The target is an HNH endonuclease.

Target sequence: MSERECRRLLAVRSEAFCERCTRWGRLTLHHRLKRSQGGLWTPDNCVLLCGHGTAGCHGWIEHHPQRAEAEGWHVRPWQDPAEVPVLYRGNEWSLLTTEGTRERLRENPQRFPPAPEGGPVQ

Starting binder sequence: GIHWFGNFSKKDKRMVEEAVLSVYKRFNIMPEEAFVVARKVGDTAGILLLVDKDGEARDIRIELPLDGSDAPIDVEKKGVIRRMTLSEVNQ

The two are predicted to dock like this:
């Protein structure tokens, strides 16, 4: 889909509020999977965040990459954005669908569990 | 039309529609060139217009007080924000 179509779906899903903290104001689009890594203009991959790369929630996710990844705002190249939950508005673990809707999860186990057994079991 | 979020009275919807029409007139925007979302928060309507005119994108944001006070308007084009008021739009 085009950037224009994606932005319209995001405006509806977000109700024109920041998708991380609920703030109204300037919202900037963030690709959870980066465009340079194959991230698409799709509502499962894209979110609207308050501020920009140095301010608001958008600035926060850029300056806290590990915590932002744990909250689902950054997605790895081998992951599917539609399958990586996001901590939506601080308390609602959700999947972002390719149709531009949000599916709230009942309970969200950690998306990045402790490292698997890295050595032999004693 | 306008995508409404929150409990807008008929009076509030009319105020939002009039503000949107003022912006359309001021910037020569046809309704089909804009996608409009309005959200009510207390006594304020936050209005977002996603405008695509001849391939040129603009985001227009209106923070409309529902008591009739003047409204700040941000016009964002290519990351540059021009700030004005609804009164200035109507001049």
């Amino acid at each position: 889909m085009s950037e224009r179509e994606c932005r319209r779906l995001l405006a509806v899903r977000s109700e024109a509020f920041c998708e991380r903290c609920t703030r109204w104001g300037r919202l900037t689009l963030h690709h959870r999977l980066k465009r340079s890594q194959g991230g698409l203009w799709t509502p499962d991959n894209c979110v609207l965040l308050c501020g920009h790369g140095t301010a608001g929630c958008h600035g926060w996710i850029e300056h806290h990459p590990q915590r932002a990844e744990a909250e689902g705002w950054h997605v790895r190249p081998w992951q599917d954005p539609a399958e990586v939950p996001v901590l939506y508005r601080g308390n609602e673990w959700s999947l972002l669908t390719t149709e531009g809707t949000r599916e709230r999860l009942r309970e969200n186990p950690q998306r990045f569990p402790p490292a698997p057994e890295g050595g032999p079991v004693q | 039309g306008i995508h409404w979020f929150g409990n807008f009275s008929k009076k509030d919807k009319r105020m939002v529609e009039e503000a949107v029409l003022s912006v359309y007139k001021r910037f020569n925007i046809m309704p089909e060139e804009a996608f409009v979302v309005a959200r009510k928060v207390g006594d304020t309507a936050g209005i977002l217009l996603l405008v695509d005119k001849d391939g040129e994108a603009r985001d227009i944001r209106i923070e409309l007080p529902l008591d009739g006070s003047d409204a700040p308007i941000d016009v964002e084009k290519k990351g540059v924000i021009r700030r004005m008021t609804l009164s200035e739009v109507n001049q």

All structures and binding effects described here were predicted by computation, and none was measured.

## Round 1: Phe35 and Arg39

Asparagine in place of Phe35, with methionine in place of Arg39, made the modelled interaction much weaker. Both positions lay on the binder's second strand, where Phe35 had packed against the target's Arg8 and Val12, and Arg39 against its Glu15 and Phe17. The variant could not be placed reliably on the target. Losing either a broad nonpolar ring or a positive charge near Glu15 might have been responsible. The starting sequence remained the working design, the one on which further substitutions were made.

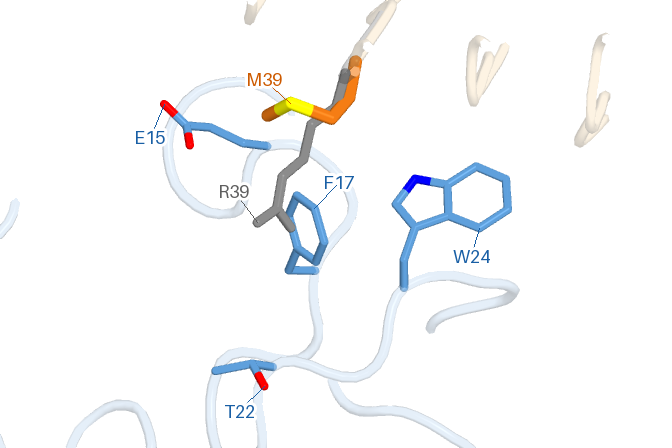
Methionine in place of Arg39 near the target's Glu15, Phe17 and Trp24, with the old side chain gray, the new one orange and target residues blue. Dashes in these pictures mark polar contacts in a single prediction; only those that persist from model to model count as bonds in the text.

## Round 2: Glu32 and Glu76

With aspartate in place of Glu32 and lysine in place of Glu76, the modelled interface deteriorated sharply. The loop residue Glu32 had only grazed the target's Arg4, and aspartate made no lasting contact. On the fifth strand, Glu76 had formed a salt bridge with the target's Arg26, whereas lysine set one positive charge beside another. That reversal seemed the likelier cause, although it was not tested alone. Both substitutions were dropped.

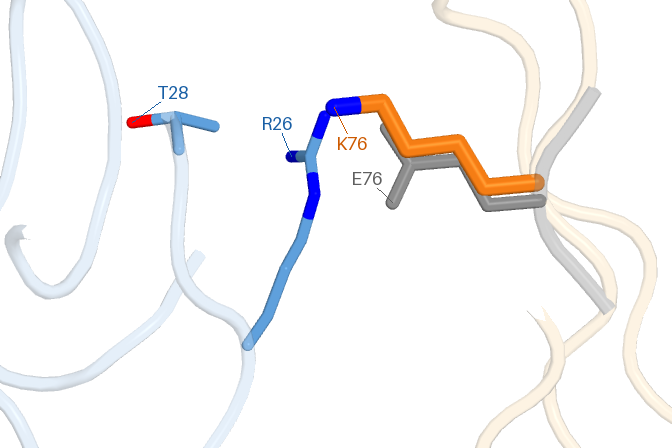
Lysine in place of Glu76, with the target's Arg26 and Thr28.

## Round 3: Gly79

Tyrosine in place of Gly79 greatly weakened the modelled interaction. This loop glycine had just brushed the target's Arg26, and the variant had no dependable bound position. Glycine needs little room and permits unusual backbone angles, so tyrosine may have crowded the site or strained the loop. Gly79 stayed.

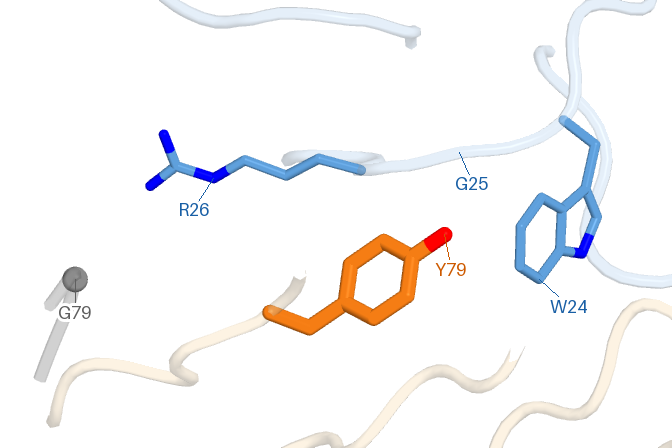
Tyrosine in place of Gly79, overlaid on the earlier design's pose, with the target's Trp24, Gly25 and Arg26.

## Round 4: Phe5 and Leu50

Alanine in place of Phe5 and lysine in place of Leu50 together left the modelled interface far worse. Phe5, on the first strand, had covered the target's Val12 and Glu15, while Leu50, on the third, had rested against its Arg7 and Arg8. No convincing complex emerged. Arginine has a hydrocarbon stem that leucine can pack against, but a charged tip that repels lysine. Such repulsion, the missing ring or both could explain the result, and neither substitution was kept.

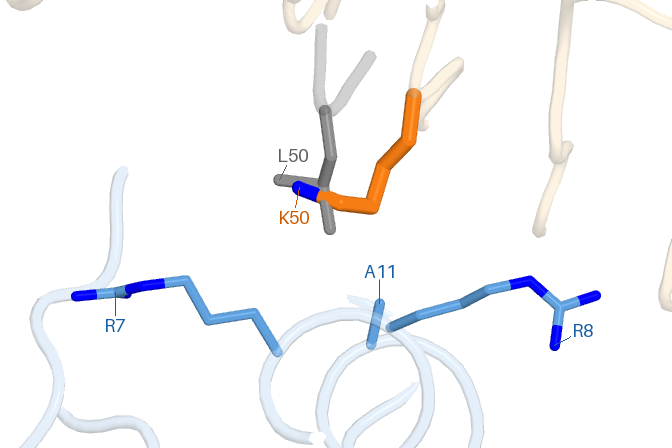
Lysine in place of Leu50, with the target's Arg7, Arg8 and Ala11.

## Round 5: Arg39 and Leu48

The modelled interaction became much weaker with tyrosine in place of Arg39 and methionine in place of Leu48. Arg39 had lain along the target's Glu15 and Phe17, and Leu48, on the third strand, against its Ala16. The variant's placement was uncertain. As in round 1, position 39 lost its positive charge, but a second substitution again obscured the cause. The pair was discarded.

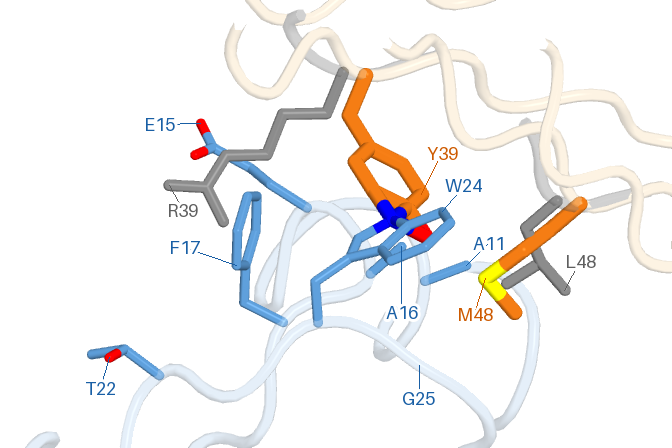
Tyrosine in place of Arg39 and methionine in place of Leu48, with target residues including Glu15, Ala16 and Phe17.

## Round 6: Phe8 and Ala57

Leucine in place of Phe8, with lysine in place of Ala57, improved the modelled interface. The binder's position 8, in a loop, had no persistent target contact before or after. On the fourth strand, Ala57 had also made none, but the longer, positively charged lysine formed a salt bridge with the target's Glu3. The binder's Val41 also gained packing against the target's Trp24. The salt bridge was a plausible explanation, though neither substitution was isolated. Both entered the working design.

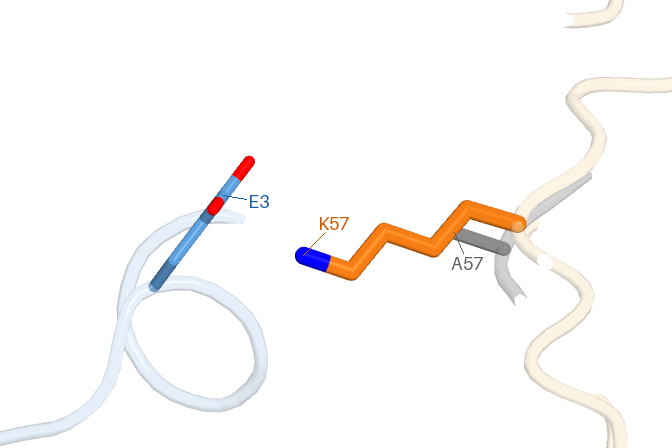
Lysine in place of Ala57, with the target's Glu3.

## Round 7: Ile47

Valine in place of Ile47 left the modelled interaction essentially unchanged. At this third-strand position, each residue made only glancing contact with the target's Trp24. Both are branched, nonpolar and well suited to strands, so the missing carbon apparently mattered little. The working design kept isoleucine.

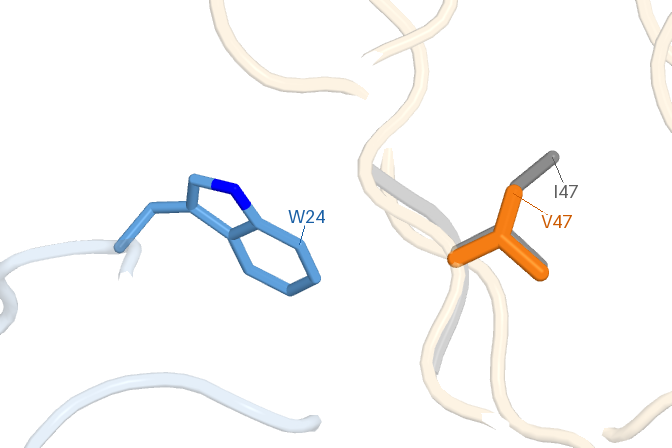
Valine in place of Ile47, with the target's Trp24.

## Round 8: Val37

Methionine in place of Val37 caused a large deterioration in the modelled interface. From the second strand, valine had packed against the target's Ala11 and Glu15. Methionine reached its Ala16 too, and the binder's Asp52 gained a salt bridge with the target's Arg4. However, the binder's Leu48, Leu50 and Glu76 lost packing against the target's Ala16, Arg7 and Arg26, respectively. The longer side chain may have disturbed a close fit, gaining contact locally at its neighbours' expense. Val37 was retained.

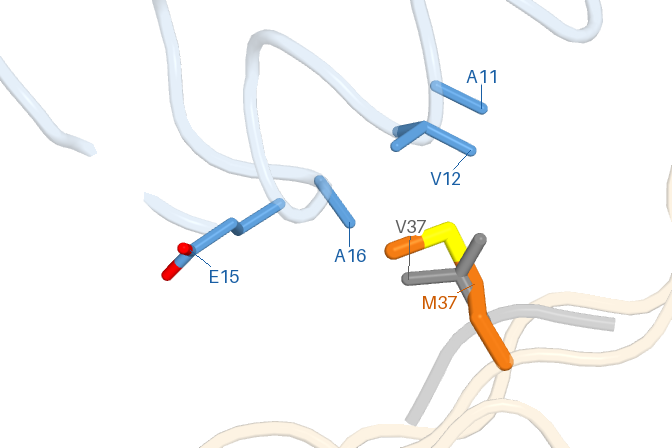
Methionine in place of Val37, with the target's Ala11, Val12, Glu15 and Ala16.

## Round 9: Phe5

With leucine in place of Phe5, the modelled interaction got far weaker. Leucine still touched the target's Glu15 but no longer covered its Val12. Elsewhere, the binder's Lys57 lost its salt bridge, while its Arg61 gained a hydrogen bond to the backbone of the target's Gly25. Together with round 4, this suggested that the position needed the reach of the ring as well as nonpolar character. Phenylalanine stayed.

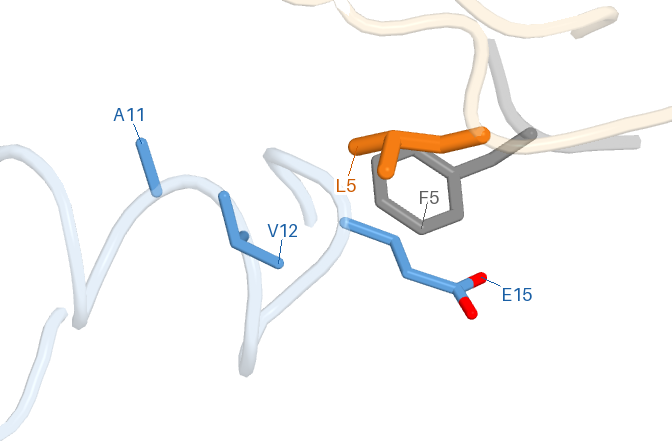
Leucine in place of Phe5, with the target's Ala11, Val12 and Glu15.

## Round 10: Leu48 and Arg61

Glutamate in place of Leu48 and glutamine in place of Arg61 severely degraded the modelled interface. Leu48 had met the target's Ala16, while Arg61, on the fourth strand, had packed against its Trp24 and Arg26 despite the nearby like charge. The variant found no trustworthy binding arrangement. Burying a charge against alanine is costly, and glutamine offers less surface than arginine, so either could have contributed. Neither was carried forward.

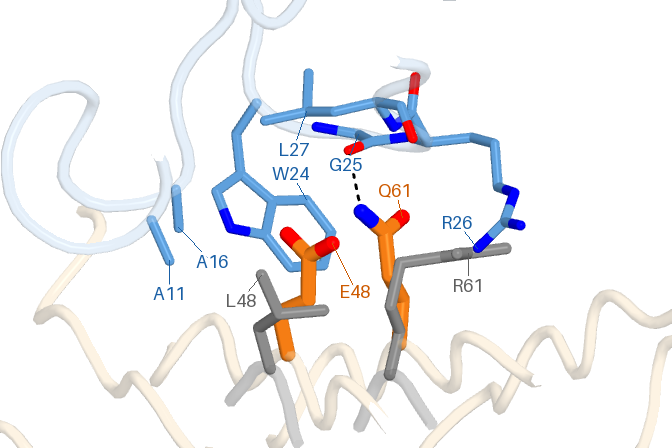
Glutamine in place of Arg61 and glutamate in place of Leu48, with target residues including Ala16, Trp24 and Arg26.

## Round 11: Phe35

Tyrosine in place of Phe35 made the modelled interaction far weaker. Phenylalanine had packed against Arg8 and Val12 on a target helix, and with just a hydroxyl added, the binder could no longer be positioned with confidence. The site may have lacked room or a hydrogen-bond partner for that group, and a dislike of polarity would also fit the asparagine of round 1. Phe35 remained.

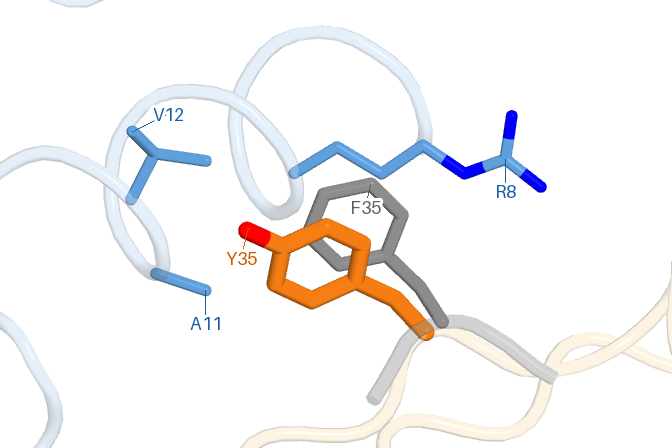
Tyrosine in place of Phe35, with the target's Arg8, Ala11 and Val12.

## Round 12: Asp52

The modelled interface held about steady with tyrosine in place of Asp52. In the working design, this third-strand aspartate had scarcely touched the target's Arg4. Tyrosine packed against it, but the binder's Lys57 now lay near the like charge of the target's Arg7. The effects may have cancelled, or both may have been minor. The substitution was not adopted.

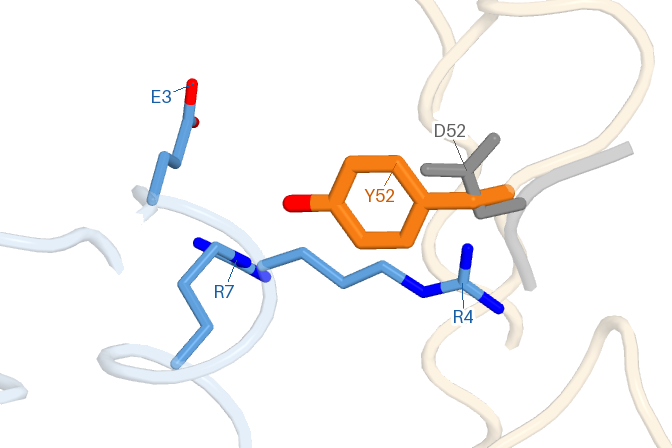
Tyrosine in place of Asp52, with the target's Glu3, Arg4 and Arg7.

## Round 13: Phe35 and Arg61

Glutamate in place of Phe35, with glutamine in place of Arg61, weakened the modelled interaction drastically. The original residues had packed against the target's Arg8 and Val12, and its Trp24 and Arg26, respectively; the variant had no reliable pose. Any attraction between glutamate and Arg8 was evidently not enough. This fitted a preference for a nonpolar ring at position 35, though the share due to glutamine was unknown. Both substitutions were set aside.

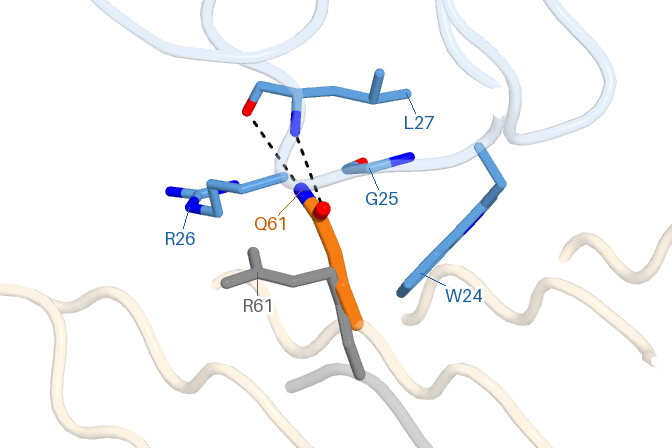
Glutamine in place of Arg61, with the target's Trp24, Gly25, Arg26 and Leu27.

## Round 14: Leu48 and Glu76

A steep deterioration of the modelled interface followed alanine in place of Leu48 and proline in place of Glu76. Alanine only skimmed the target's Ala16, where leucine had packed, and proline gave up the salt bridge and packing with its Arg26. Other contacts shifted in both directions. Proline also lacks the backbone hydrogen used in strand pairing, so altered structure may have added to the lost contacts. The working design stood.

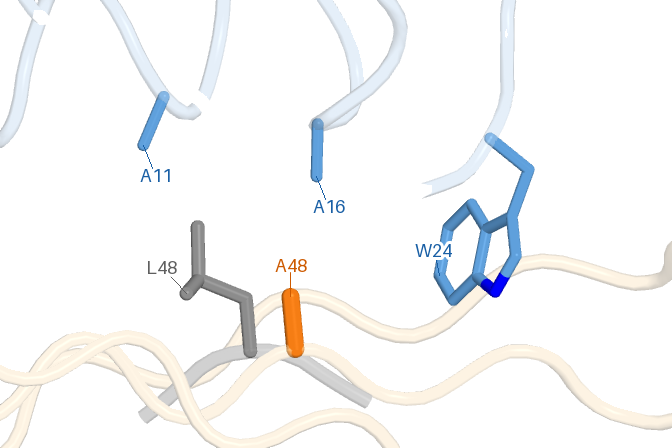
Alanine in place of Leu48, with the target's Ala11, Ala16 and Trp24.

## Round 15: Glu76 and Ile81

Serine in place of Glu76 and glutamine in place of Ile81 gave a much weaker modelled interaction. On the sixth strand, glutamine preserved isoleucine's packing against the target's Arg26 and added a hydrogen bond. Serine, however, lost touch with that arginine, and the binder's Lys57 lost its salt bridge with the target's Glu3. A neutral hydrogen bond apparently could not replace the charged pairing at position 76, although Glu76 was never changed alone. Neither substitution was retained.

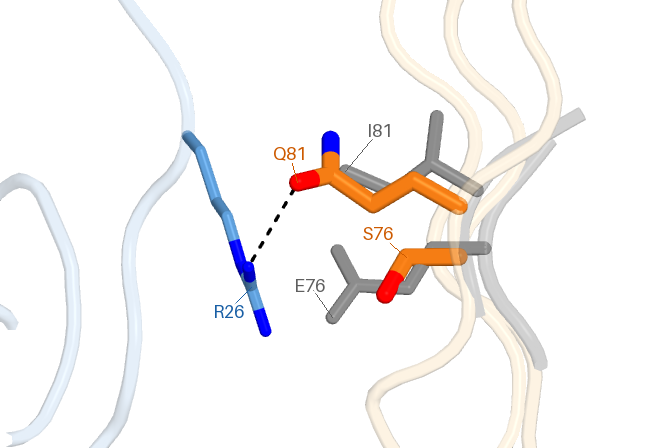
Glutamine in place of Ile81 and serine in place of Glu76, with the target's Arg26.

## Round 16: Val41

When glutamate stood in place of Val41, the modelled interface deteriorated greatly. This second-strand valine had packed against the target's Phe17 and Trp24, and glutamate kept only the Phe17 contact. A carboxylate prefers water to aromatic faces, which probably made it a poor partner here. Valine was kept.

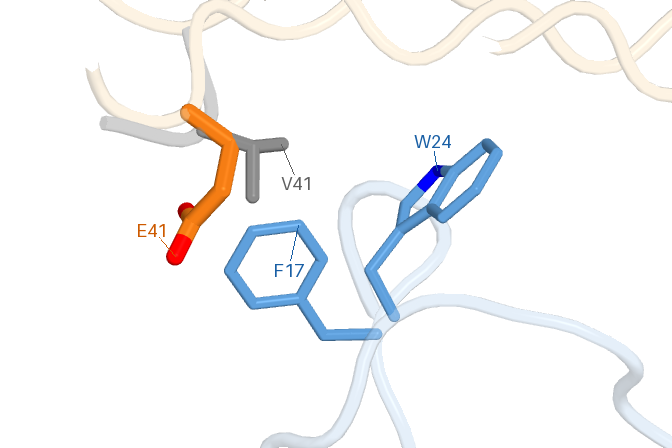
Glutamate in place of Val41, with the target's Phe17 and Trp24.

## Round 17: Val37

Serine in place of Val37 left the modelled interaction much weaker. Valine had fitted against the target's Ala11 and Glu15, whereas the serine variant had no well-defined placement. With methionine also faring poorly in round 8, the site appeared to need a compact nonpolar residue, serine being too small or too polar. Val37 stayed.

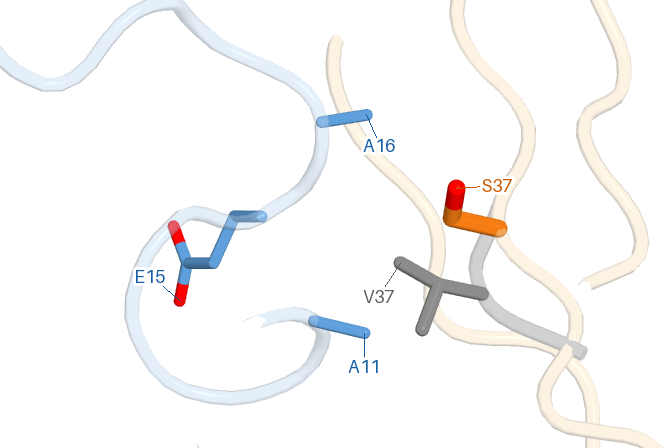
Serine in place of Val37, with the target's Ala11, Glu15 and Ala16.

## Round 18: Gly46

Tyrosine in place of Gly46 strengthened the modelled interaction. This third-strand glycine had hardly reached the target's Trp24, but tyrosine packed against both Trp24 and Phe17, probably filling vacant space beside their rings. The binder's Val41 gave up its Trp24 contact, and its Arg39 came near the target's like-charged Arg89. Meanwhile, the binder's Arg61 gained packing against the target's Gly25, and its charge no longer sat close to Arg26. Tyr46 joined the working design.

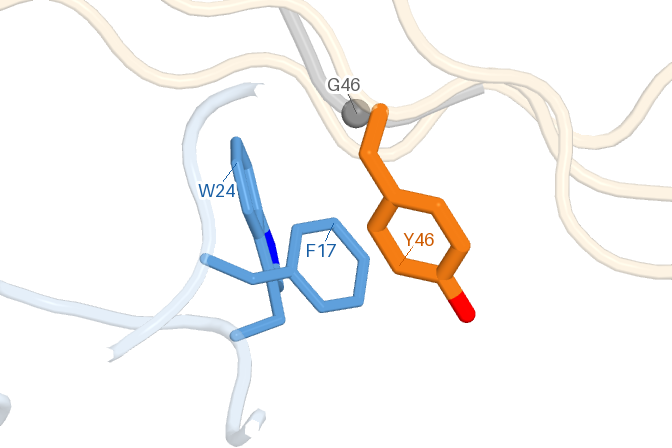
Tyrosine in place of Gly46, with the target's Phe17 and Trp24.

## Round 19: Glu63

Lysine in place of Glu63 made no appreciable difference to the modelled interface. Both residues, on the fourth strand, only brushed the target's Trp24, although the binder's Arg61 gained a hydrogen bond to the backbone of the target's Gly25. Unlike position 76, this one had no charged target partner, which may explain why it tolerated a reversal. Glu63 was left as it was.

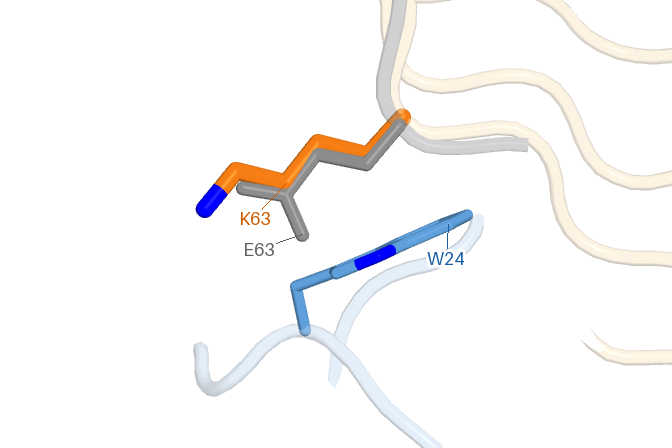
Lysine in place of Glu63, with the target's Trp24.

## The final design and the target's preferences

The best design overall was the working design from round 18, with leucine in place of Phe8, tyrosine in place of Gly46 and lysine in place of Ala57. Its modelled interaction was far stronger than that of the starting design, and its interface was confidently predicted.

Final binder sequence: GIHWFGNLSKKDKRMVEEAVLSVYKRFNIMPEEAFVVARKVGDTAYILLLVDKDGEKRDIRIELPLDGSDAPIDVEKKGVIRRMTLSEVNQ

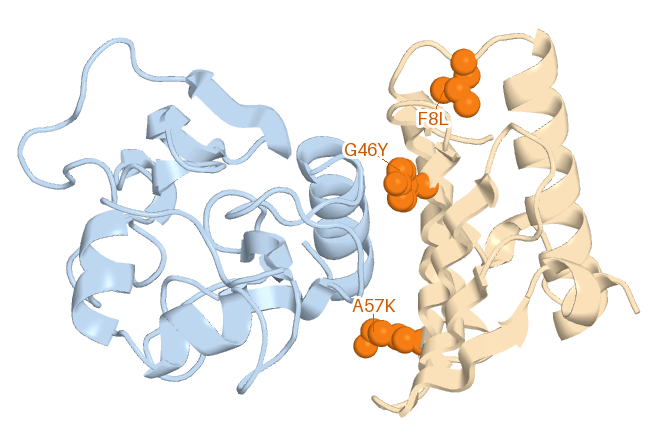
The whole final complex, with the target pale blue, the binder pale orange and the side chains that differ from the start as orange spheres.

The predictions favored closely fitted nonpolar side chains against the target's helix: phenylalanine at binder positions 5 and 35 over Val12, and valine at 37 against Ala11. Beside the target's Phe17 and Trp24, they favored an aromatic ring at 46 and nonpolar valine at 41. Leucines at 48 and 50 completed this surface, though they were changed only alongside other residues.

Around that packing, the favored design paired opposite charges: the binder's Arg39, Lys57, Asp59 and Glu76 met the target's Glu15, Glu3, Arg7 and Arg26, respectively. The binder's Arg61 and Ile81 also packed against Arg26. None of these was tested alone, and Asp59 was never varied. Positions 47, 52 and 63 tolerated the substitutions tried, without gain.

The predictions argued against polar groups at binder positions 35, 37 and 41, a smaller residue at 5, a longer one at 37, bulk at 79 and, less directly, giving up the negative charge at 76.